The target is an HPt domain-containing protein: MKDMVDELPGLAKVRTRFLEMLVDRQALIAEHALSAWEGETLQDINGNLEAAKAILHQIAGTAGSLGFSDLGVAARSCESEVIAHLEGPDADLAICPGEIIYHMDLFVKQCEETLNTLA

The starting binder is a nanobody (VHH), numbered sequentially along its chain: QVQLVETGGGLVQPGGSLRLSCAASGFTVDDHFMGWARQVPGKGLEWVSRIMPGGLTSYQDSVKGRFTISRDNAKSTVYLQMNSLKPEDTAVYYCAKNDGYGRGGPILWGQGTQVTVSS

Structure prediction before any mutation:
């Protein structure tokens, strides 16, 4: 019965699909972070932050139950920072929130490390 | 004592290549936003390329595909590989360390190295 403590029915298949999707998801987050960081307009900055937030939300919602708790917590933290910025007083300014971009950069690195460890 | 020293500049024909080096002392290059900026004669300082602590890189549109930023933490060095050089790339190139989050924090500059692209 020890094997059932570590895995729910179908969990290995869902975990594998999560990792396959993470390859693309981390690359998209990286692209959006760079585009927001280099953005000159409110639309470029906030549009890319919104897109990154959506992907972070998907990771945060599933990673923990699939055995990637640290990654899920990190994704949630990044998502929460983006939400706070977009709902905060600076959202109407064309100002890139550099600390959030830095945390996304570190999150992408954590995704890469997770993928490399399981390869 | 924190210091940046650029080398590798010089005179080169259009289409040629140069590799700039930025020797850093007093800090770990992987822990900071690092980058290259240039000052074209008669114009202001403009960013050329940046590398974030997690490893994400960005480039000014006019140099994408031609320039590559990299770093070697063991050697405390940041590099700029410049290929397919054009006369408009003529400038003094500066290495930069940003203690903030890239777009508003304090910047330490090197003394610069001259790149001249002349037919």
């Amino acid at each position: 019965m020890k094997d059932m403590v570590d895995e729910l029915p179908g969990l290995a298949k869902v975990r594998t699909r999560f990792l396959e999707m993470l390859v693309d998801r981390q690359a998209l987050i990286a692209e959006h972070a760079l585009s927001a960081w280099e953005g000159e307009t409110l639309q470029d900055i906030n549009g890319n932050l919104e897109a990154a937030k959506a992907i972070l939300h998907q990771i945060a919602g599933t990673a923990g139950s699939l055995g990637f708790s640290d990654l899920g917590v990190a994704a949630r933290s990044c998502e929460s920072e983006v939400i706070a910025h977009l709902e905060g007083p600076d959202a109407d300014l064309a100002i890139c929130p550099g600390e959030i971009i830095y945390h996304m950069d570190l999150f992408v690195k954590q995704c890469e490390e997770t993928l490399n460890t399981l390869a | 004592q924190v210091q940046l020293v650029e080398t590798g500049g010089g005179l080169v024909q259009p289409g040629g290549s140069l590799r700039l080096s930025c020797a850093a002392s007093g800090f770990t290059v992987d822990d900071h936003f690092m980058g290259w900026a240039r000052q074209v004669p008669g114009k202001g300082l403009e960013w050329v390329s940046r590398i974030m602590p997690g490893g994400l890189t960005s480039y000014q549109d006019s140099v994408k595909g031609r320039f590559t930023i990299s770093r070697d933490n063991a050697k405390s060095t940041v590099y700029l590989q410049m290929n397919s050089l054009k006369p408009e790339d003529t400038a003094v190139y500066y290495c930069a360390k940003n203690d903030g989050y890239g777009r508003g924090g304090p910047i330490l500059w090197g003394q610069g190295t001259q790149v001249t692209v002349s037919s």

Nothing here is measured; every structure and every effect on binding is a computed prediction.

The first step modifies the binder through T57A and N98F, and its predicted affinity rises sharply. The contacts do little to explain this. Binder position 57, in CDR2, only grazes the target's Leu34 as either Thr or Ala, and position 98, in CDR3, has no lasting contact as either Asn or Phe. Elsewhere, the binder's Arg103 gains packing against target Cys96. An indirect effect on loop shape is possible, but neither mutation can be credited alone. Both are carried forward into the parent, the best design so far.

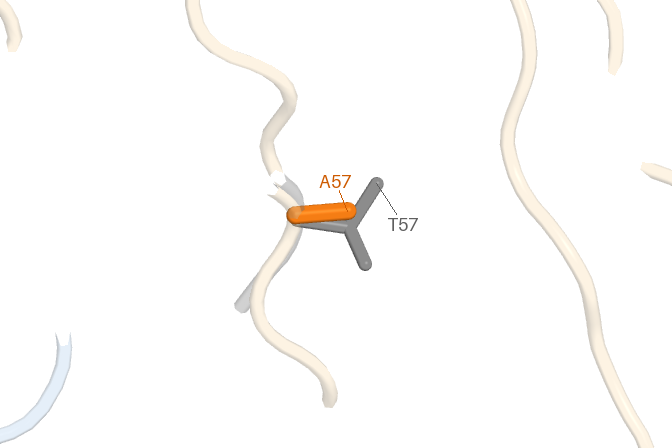
T57A, with no target residue near enough to draw; close-ups show the old side chain in gray, the new one in orange and target residues in blue. In every panel, a dashed line is a polar contact in that particular model; a bond that most other predictions lack is treated as absent in the text.

Once G54S is in the sequence, predicted affinity is much lower than the parent's. Gly54 in CDR2 hydrogen-bonds through its backbone to the target's Asp105. Serine keeps that bond, adds a side-chain bond to the same aspartate and touches target Lys109. However, the binder's Gly55 and Leu56 lose their backbone bonds to Asp105, and its Met52 trades target Ile101 for Leu34. Glycine may permit a turn geometry that serine disturbs, and the mutation is dropped.

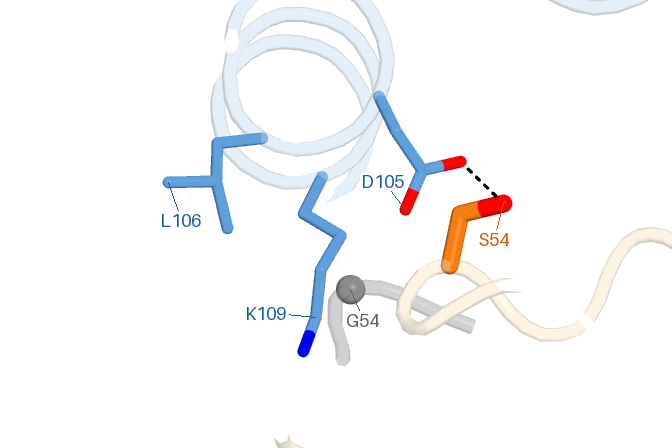
G54S, with the target's Asp105, Leu106 and Lys109.

The R50V variant's computed affinity for the target increases. Arg50 in CDR2 lies against the target's Trp37, whereas valine makes no persistent contact, so the benefit seems to arise nearby. Binder Leu56 picks up target Leu34, framework Lys64 forms a salt bridge with target Glu38, and binder Tyr101 hydrogen-bonds to target Glu99, although Arg103 in CDR3 stops packing against target Cys96. Removing a long, charged side chain may let the surfaces settle together. R50V joins T57A and N98F in the new parent.

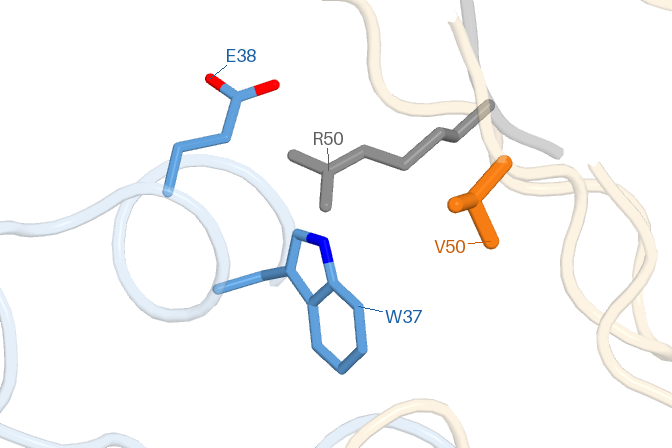
R50V, with the target's Trp37 and Glu38.

Against this parent, R103I is predicted to lose on binding. Arg103 in CDR3 rests on the target's Trp37 and hydrogen-bonds to the target backbone at Trp37 and Cys96. Isoleucine is shorter, has no side-chain donor and only skims that patch. The bond from binder Tyr101 to target Glu99 also goes. Arginine's reach and polar tip probably both matter, and it stays.

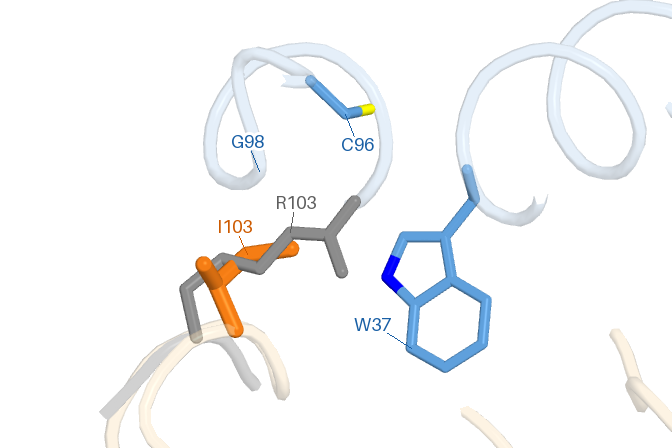
R103I beside target residues Trp37, Cys96 and Gly98.

Next is P53R, and this binder is expected to bind far more weakly than the parent. Pro53 in CDR2 sits against the target's Tyr102. Arginine keeps that packing and adds contacts on the target: a hydrogen bond to Tyr102, packing with Leu106 and a backbone bond to Asp105. Meanwhile, binder Ser58 stops packing against target Glu38, and binder Tyr101 loses its bond to target Glu99. Proline's restraint on the loop may be worth more than the added contacts.

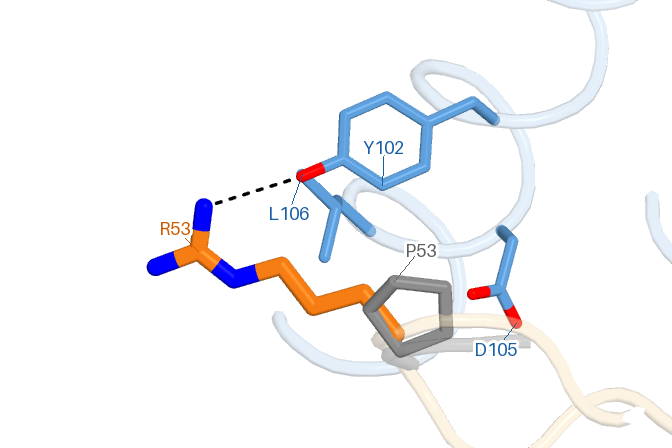
P53R, with Tyr102, Asp105 and Leu106 of the target.

The binder is then changed through A57P and R103F, and its modelled affinity falls steeply. Proline, like alanine, hardly meets the target's Leu34. Phe103 lies against target Trp37, Cys96 and Gly98 but cannot supply arginine's hydrogen bonds. Binder Ser58 again loses its packing with target Glu38, and binder Tyr101 its bond to target Glu99. The cost could come from the missing bonds, from proline straining CDR2, or from both, and neither mutation is kept.

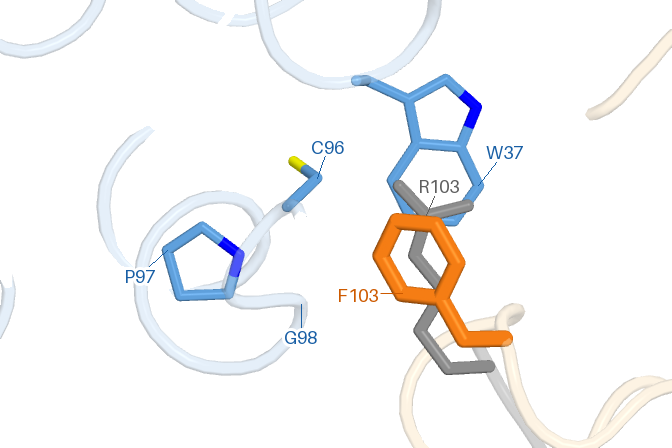
R103F among the target's Trp37, Cys96, Pro97 and Gly98.

With L56Q in the sequence, affinity is predicted to be far lower. Leu56 in CDR2 nestles against the target's Ala30, Leu34 and Asp105, and its backbone bonds to Asp105. The variant cannot be placed reliably on the target, so its contacts are unknown. Judging from the parent, a polar amide is a poor substitute for leucine beside the nonpolar side chains of Ala30 and Leu34.

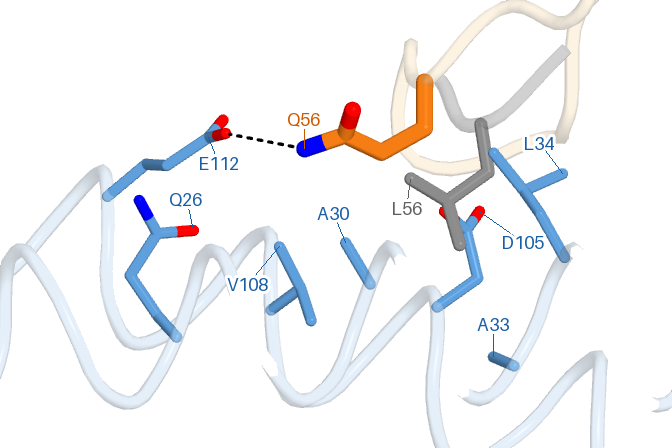
L56Q, with target residues including Ala30, Ala33, Leu34 and Asp105.

The M52K variant's predicted affinity decreases greatly. In the parent, Met52 of CDR2 fits against the target's Trp37, Ile101 and Asp105. Lysine is similarly long and might seem a natural partner for the aspartate, but no dependable binding mode emerges. A plausible reason is that burying a charge beside tryptophan and isoleucine costs more than an ion pair could repay.

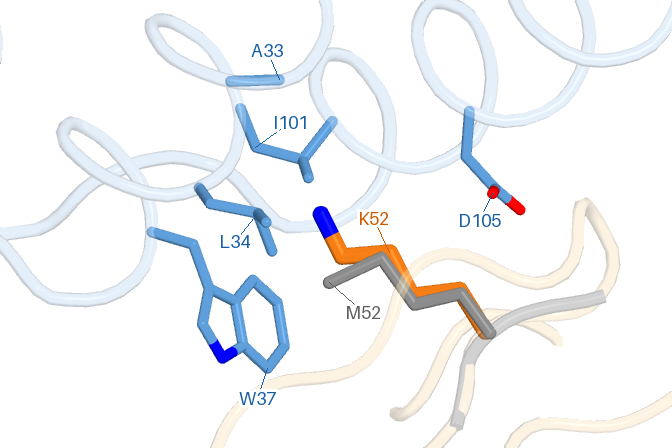
M52K laid onto the parent's pose, with target residues including Trp37, Ile101 and Asp105.

Compared with the parent, the pair M52Q and P53N is predicted to lose heavily on binding. These CDR2 mutations put polar amides where methionine meets the target's Trp37 and Ile101 and proline meets its Tyr102. The resulting complex is too uncertain to read contacts from. Poorer hydrophobic packing and a looser loop are both reasonable suspects, though this step cannot separate them.

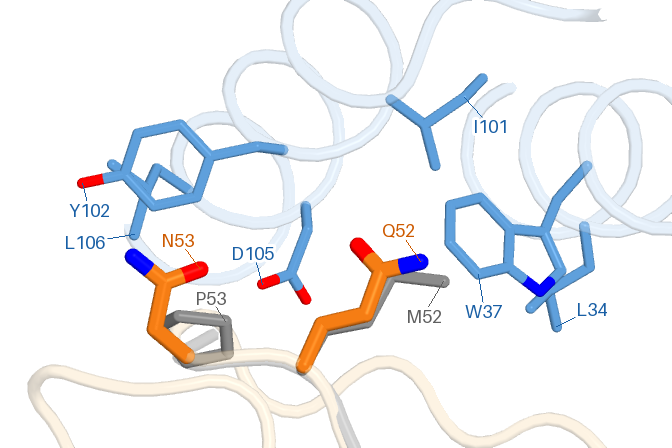
M52Q and P53N laid onto the parent's pose, near the target's Trp37, Ile101, Tyr102 and Asp105.

The next step tests S58R with Y101E, giving a binder computed to bind much more weakly. In the parent, Ser58 of CDR2 touches and hydrogen-bonds to the target's Glu38, while Tyr101 of CDR3 covers target Gly98, Glu99 and Tyr102 and bonds to Glu99. The variant has no trustworthy placement. Its new glutamate may be repelled by Glu99, and arginine may be too bulky for serine's spot, but the blame cannot be divided.

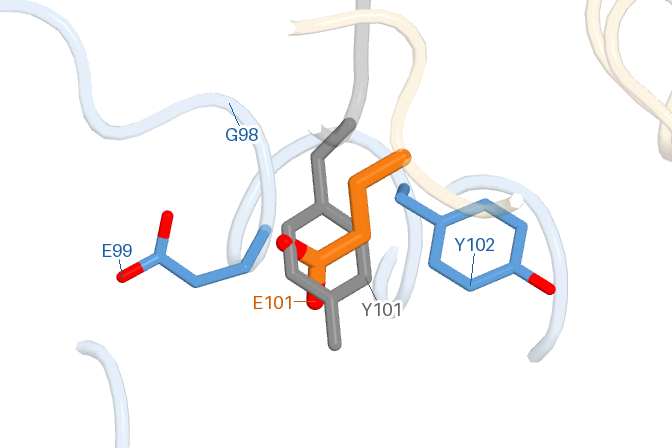
Y101E, with the target's Gly98, Glu99 and Tyr102.

Through G54D the binder gains an acidic side chain in CDR2, and its predicted affinity drops a long way. Gly54's backbone bonds to the target's Asp105 in the parent, and the variant's contacts cannot be assigned with confidence. Repulsion between the aspartates is plausible. Since neutral serine also fares badly here, though, the simpler inference is that this turn needs glycine.

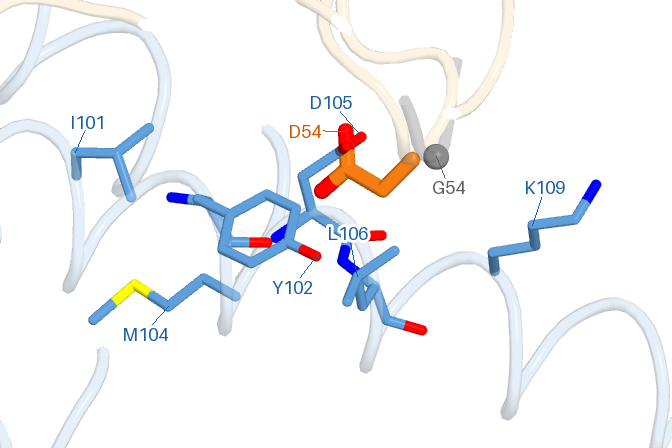
G54D laid onto the parent's pose, with target residues including Tyr102, Asp105 and Lys109.

Once G54S is placed in the current parent, which now carries R50V, expected affinity is again much lower. Serine bonds to the target's Asp105 through both backbone and side chain, but the binder shifts on the target. Binder Met52 leaves target Trp37 and Ile101 for Leu34, and binder Gly55 loses its backbone bond to Asp105. New packing by binder Pro53 against Asp105 and binder Leu56 against target Glu31 apparently does not compensate.

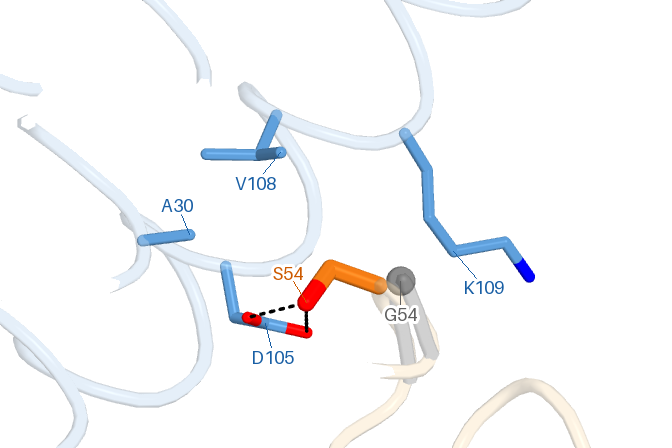
G54S with the parent laid onto the new pose, showing the target's Ala30, Asp105, Val108 and Lys109.

For the variant carrying L56W and R103M, computed affinity decreases sharply. No reliable complex is obtained, so any explanation rests on the parent. Tryptophan may be too large for the place Leu56 occupies against the target's Ala30 and Leu34. Methionine cannot reproduce Arg103's hydrogen bonds to the target backbone at Trp37 and Cys96. Either mutation, or both, could be responsible.

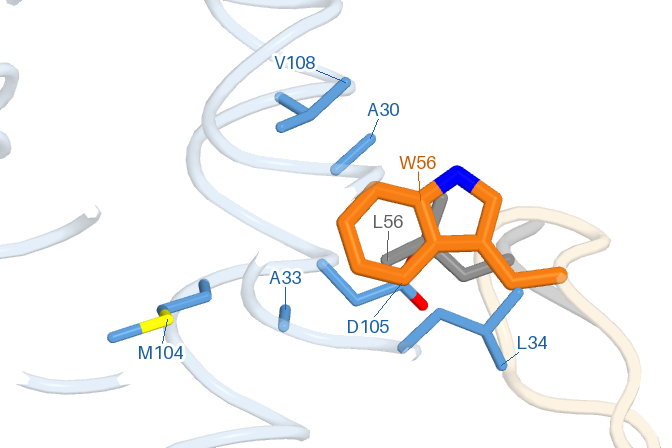
L56W, with target residues including Ala30, Leu34, Asp105 and Val108.

Against the parent, A57Q with S58K is predicted to lose by a wide margin. Binder position 57 still only brushes the target's Leu34. Lys58 lies along target Leu34 and Glu38, replacing serine's hydrogen bond to Glu38 with a salt bridge. But the binder's Lys64 loses its own bridge to that glutamate, so the new lysine may simply displace an existing partner. Binder Tyr101 also gives up its bond to target Glu99 while gaining a backbone bond to target Trp37. Neither mutation is isolated here, and both are discarded.

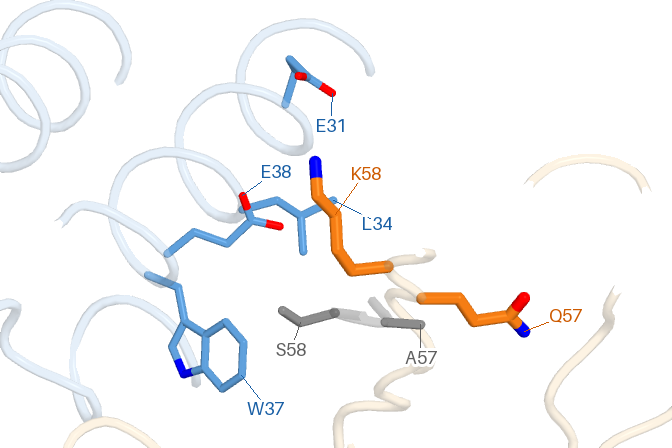
S58K and A57Q, with the target's Glu31, Leu34, Trp37 and Glu38.

L56D and S58T are evaluated together, and this binder is expected to bind far less tightly than the parent. Its position on the target is unresolved. Aspartate removes leucine's nonpolar contact with target Ala30 and Leu34 and brings a negative charge near target Asp105. Threonine looks the milder change, since it retains a hydroxyl that could bond to target Glu38, but this pairing cannot show that it is harmless.

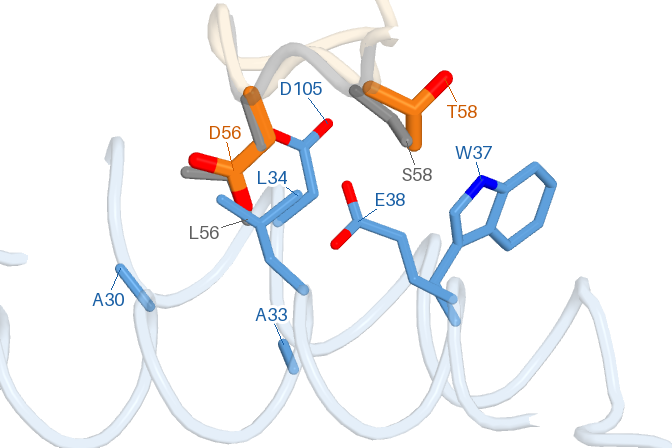
L56D and S58T laid onto the parent's pose, near the target's Ala30, Leu34, Glu38 and Asp105.

The same CDR2 positions are modified through L56H and S58D, and predicted affinity falls drastically. Again the new contacts are too uncertain to describe. Histidine is flatter and more polar than the leucine that fits against the target's Ala30 and Leu34, and aspartate would face a like charge in target Glu38. Both are plausible liabilities, and the parent is retained.

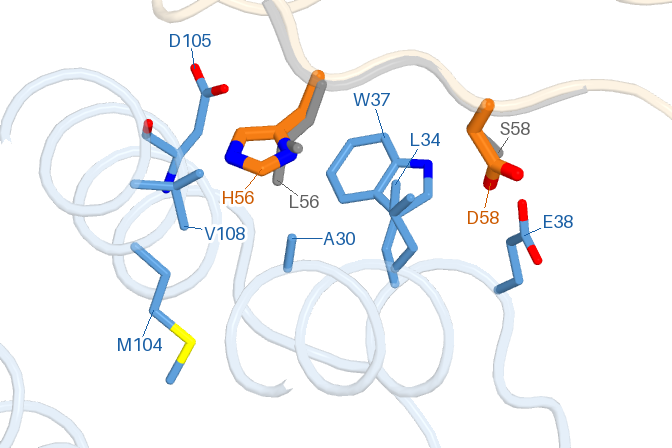
L56H and S58D laid onto the parent's pose, with target residues including Ala30, Leu34, Glu38 and Asp105.

With Y101R in the sequence, predicted affinity is about unchanged. Like tyrosine, arginine at this CDR3 position rests against the target's Glu99 and Tyr102. It gives up the contact with target Gly98 and exchanges the hydrogen bond to Glu99 for a salt bridge. The trade looks roughly even, suggesting that packing plus a polar partner for Glu99 matters more than an aromatic ring. With no clear gain, the parent keeps Tyr101.

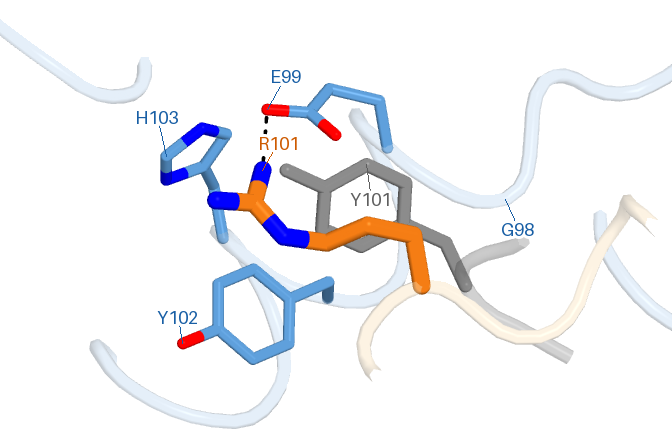
Y101R, with the target's Gly98, Glu99, Tyr102 and His103.

The F33M variant's modelled affinity decreases. Phe33 in CDR1 touches both Trp37 and Tyr102 of the target, while methionine keeps only Trp37. The binder's Asp31 and Met52 pick up contacts with Tyr102, but its Leu56 trades target Ala30 for Trp37, its Tyr101 loses the bond to target Glu99, and its Arg103 loses the bond to Trp37's backbone. The rigid phenyl ring probably spans the target's aromatics better and helps hold neighbouring contacts in place.

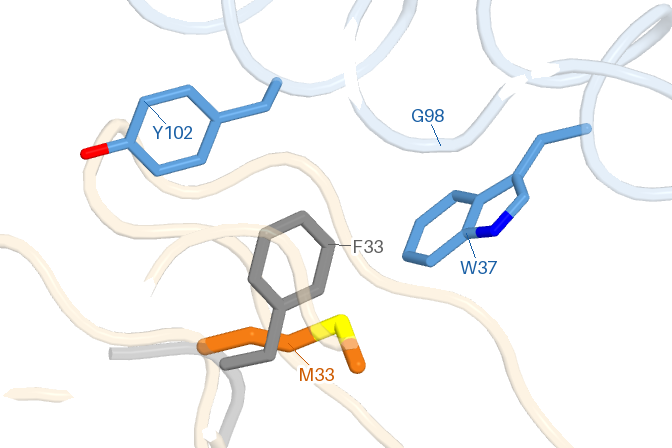
F33M, with the target's Trp37, Gly98 and Tyr102.

The best design overall carries T57A, N98F and R50V. It is predicted to bind far better than the starting nanobody, and its interface is modelled with confidence.

Its sequence is: QVQLVETGGGLVQPGGSLRLSCAASGFTVDDHFMGWARQVPGKGLEWVSVIMPGGLASYQDSVKGRFTISRDNAKSTVYLQMNSLKPEDTAVYYCAKFDGYGRGGPILWGQGTQVTVSS

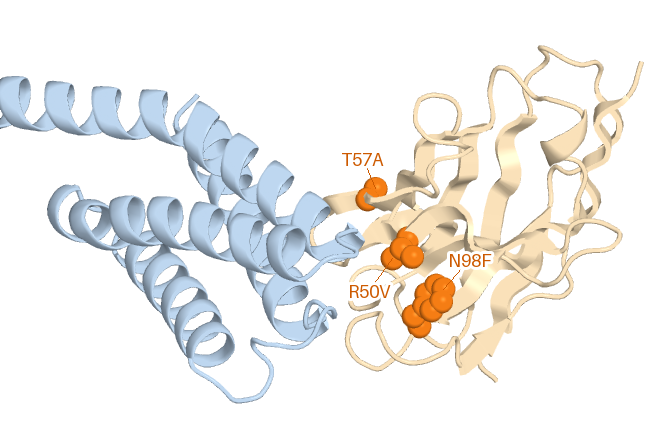
The whole final complex, with the target in pale blue, the binder in pale orange and the side chains that differ from the start as orange spheres.

For this target, the predictions favor a binder that covers the mostly helical surface around Trp37 and Tyr102 with well-fitted nonpolar side chains. On the binder, that means an aromatic Phe33 spanning those residues, Met52 against target Trp37 and Ile101, Pro53 against target Tyr102, and a leucine-sized hydrophobe at 56 against target Ala30 and Leu34. They also favor glycine at binder position 54, in a CDR2 turn where the backbones of Gly54, Gly55 and Leu56 engage target Asp105.

Around that core, the models favor polar partners for the target's acids and exposed backbone. The binder's small Ser58 and its framework Lys64 share target Glu38, either tyrosine or arginine at 101 serves target Glu99, and Arg103 donates hydrogen bonds to the target backbone at Trp37 and Cys96. The predicted gains come from binder residues with little or no direct contact, namely Val50 and the combination of Ala57 with Phe98, so positions outside the main contacts deserve attention.

The predictions disfavor a side chain at binder position 54, polar or charged replacements at 52 and 56, and giving up the proline at 53, the ring at 33 or the hydrogen bonds at 103. Charged residues at 58 and an acid at 101 also look risky, although they appear only alongside other mutations. Above all, the predictions argue against adding a local hydrogen bond or salt bridge at the expense of contacts that neighbouring residues already make.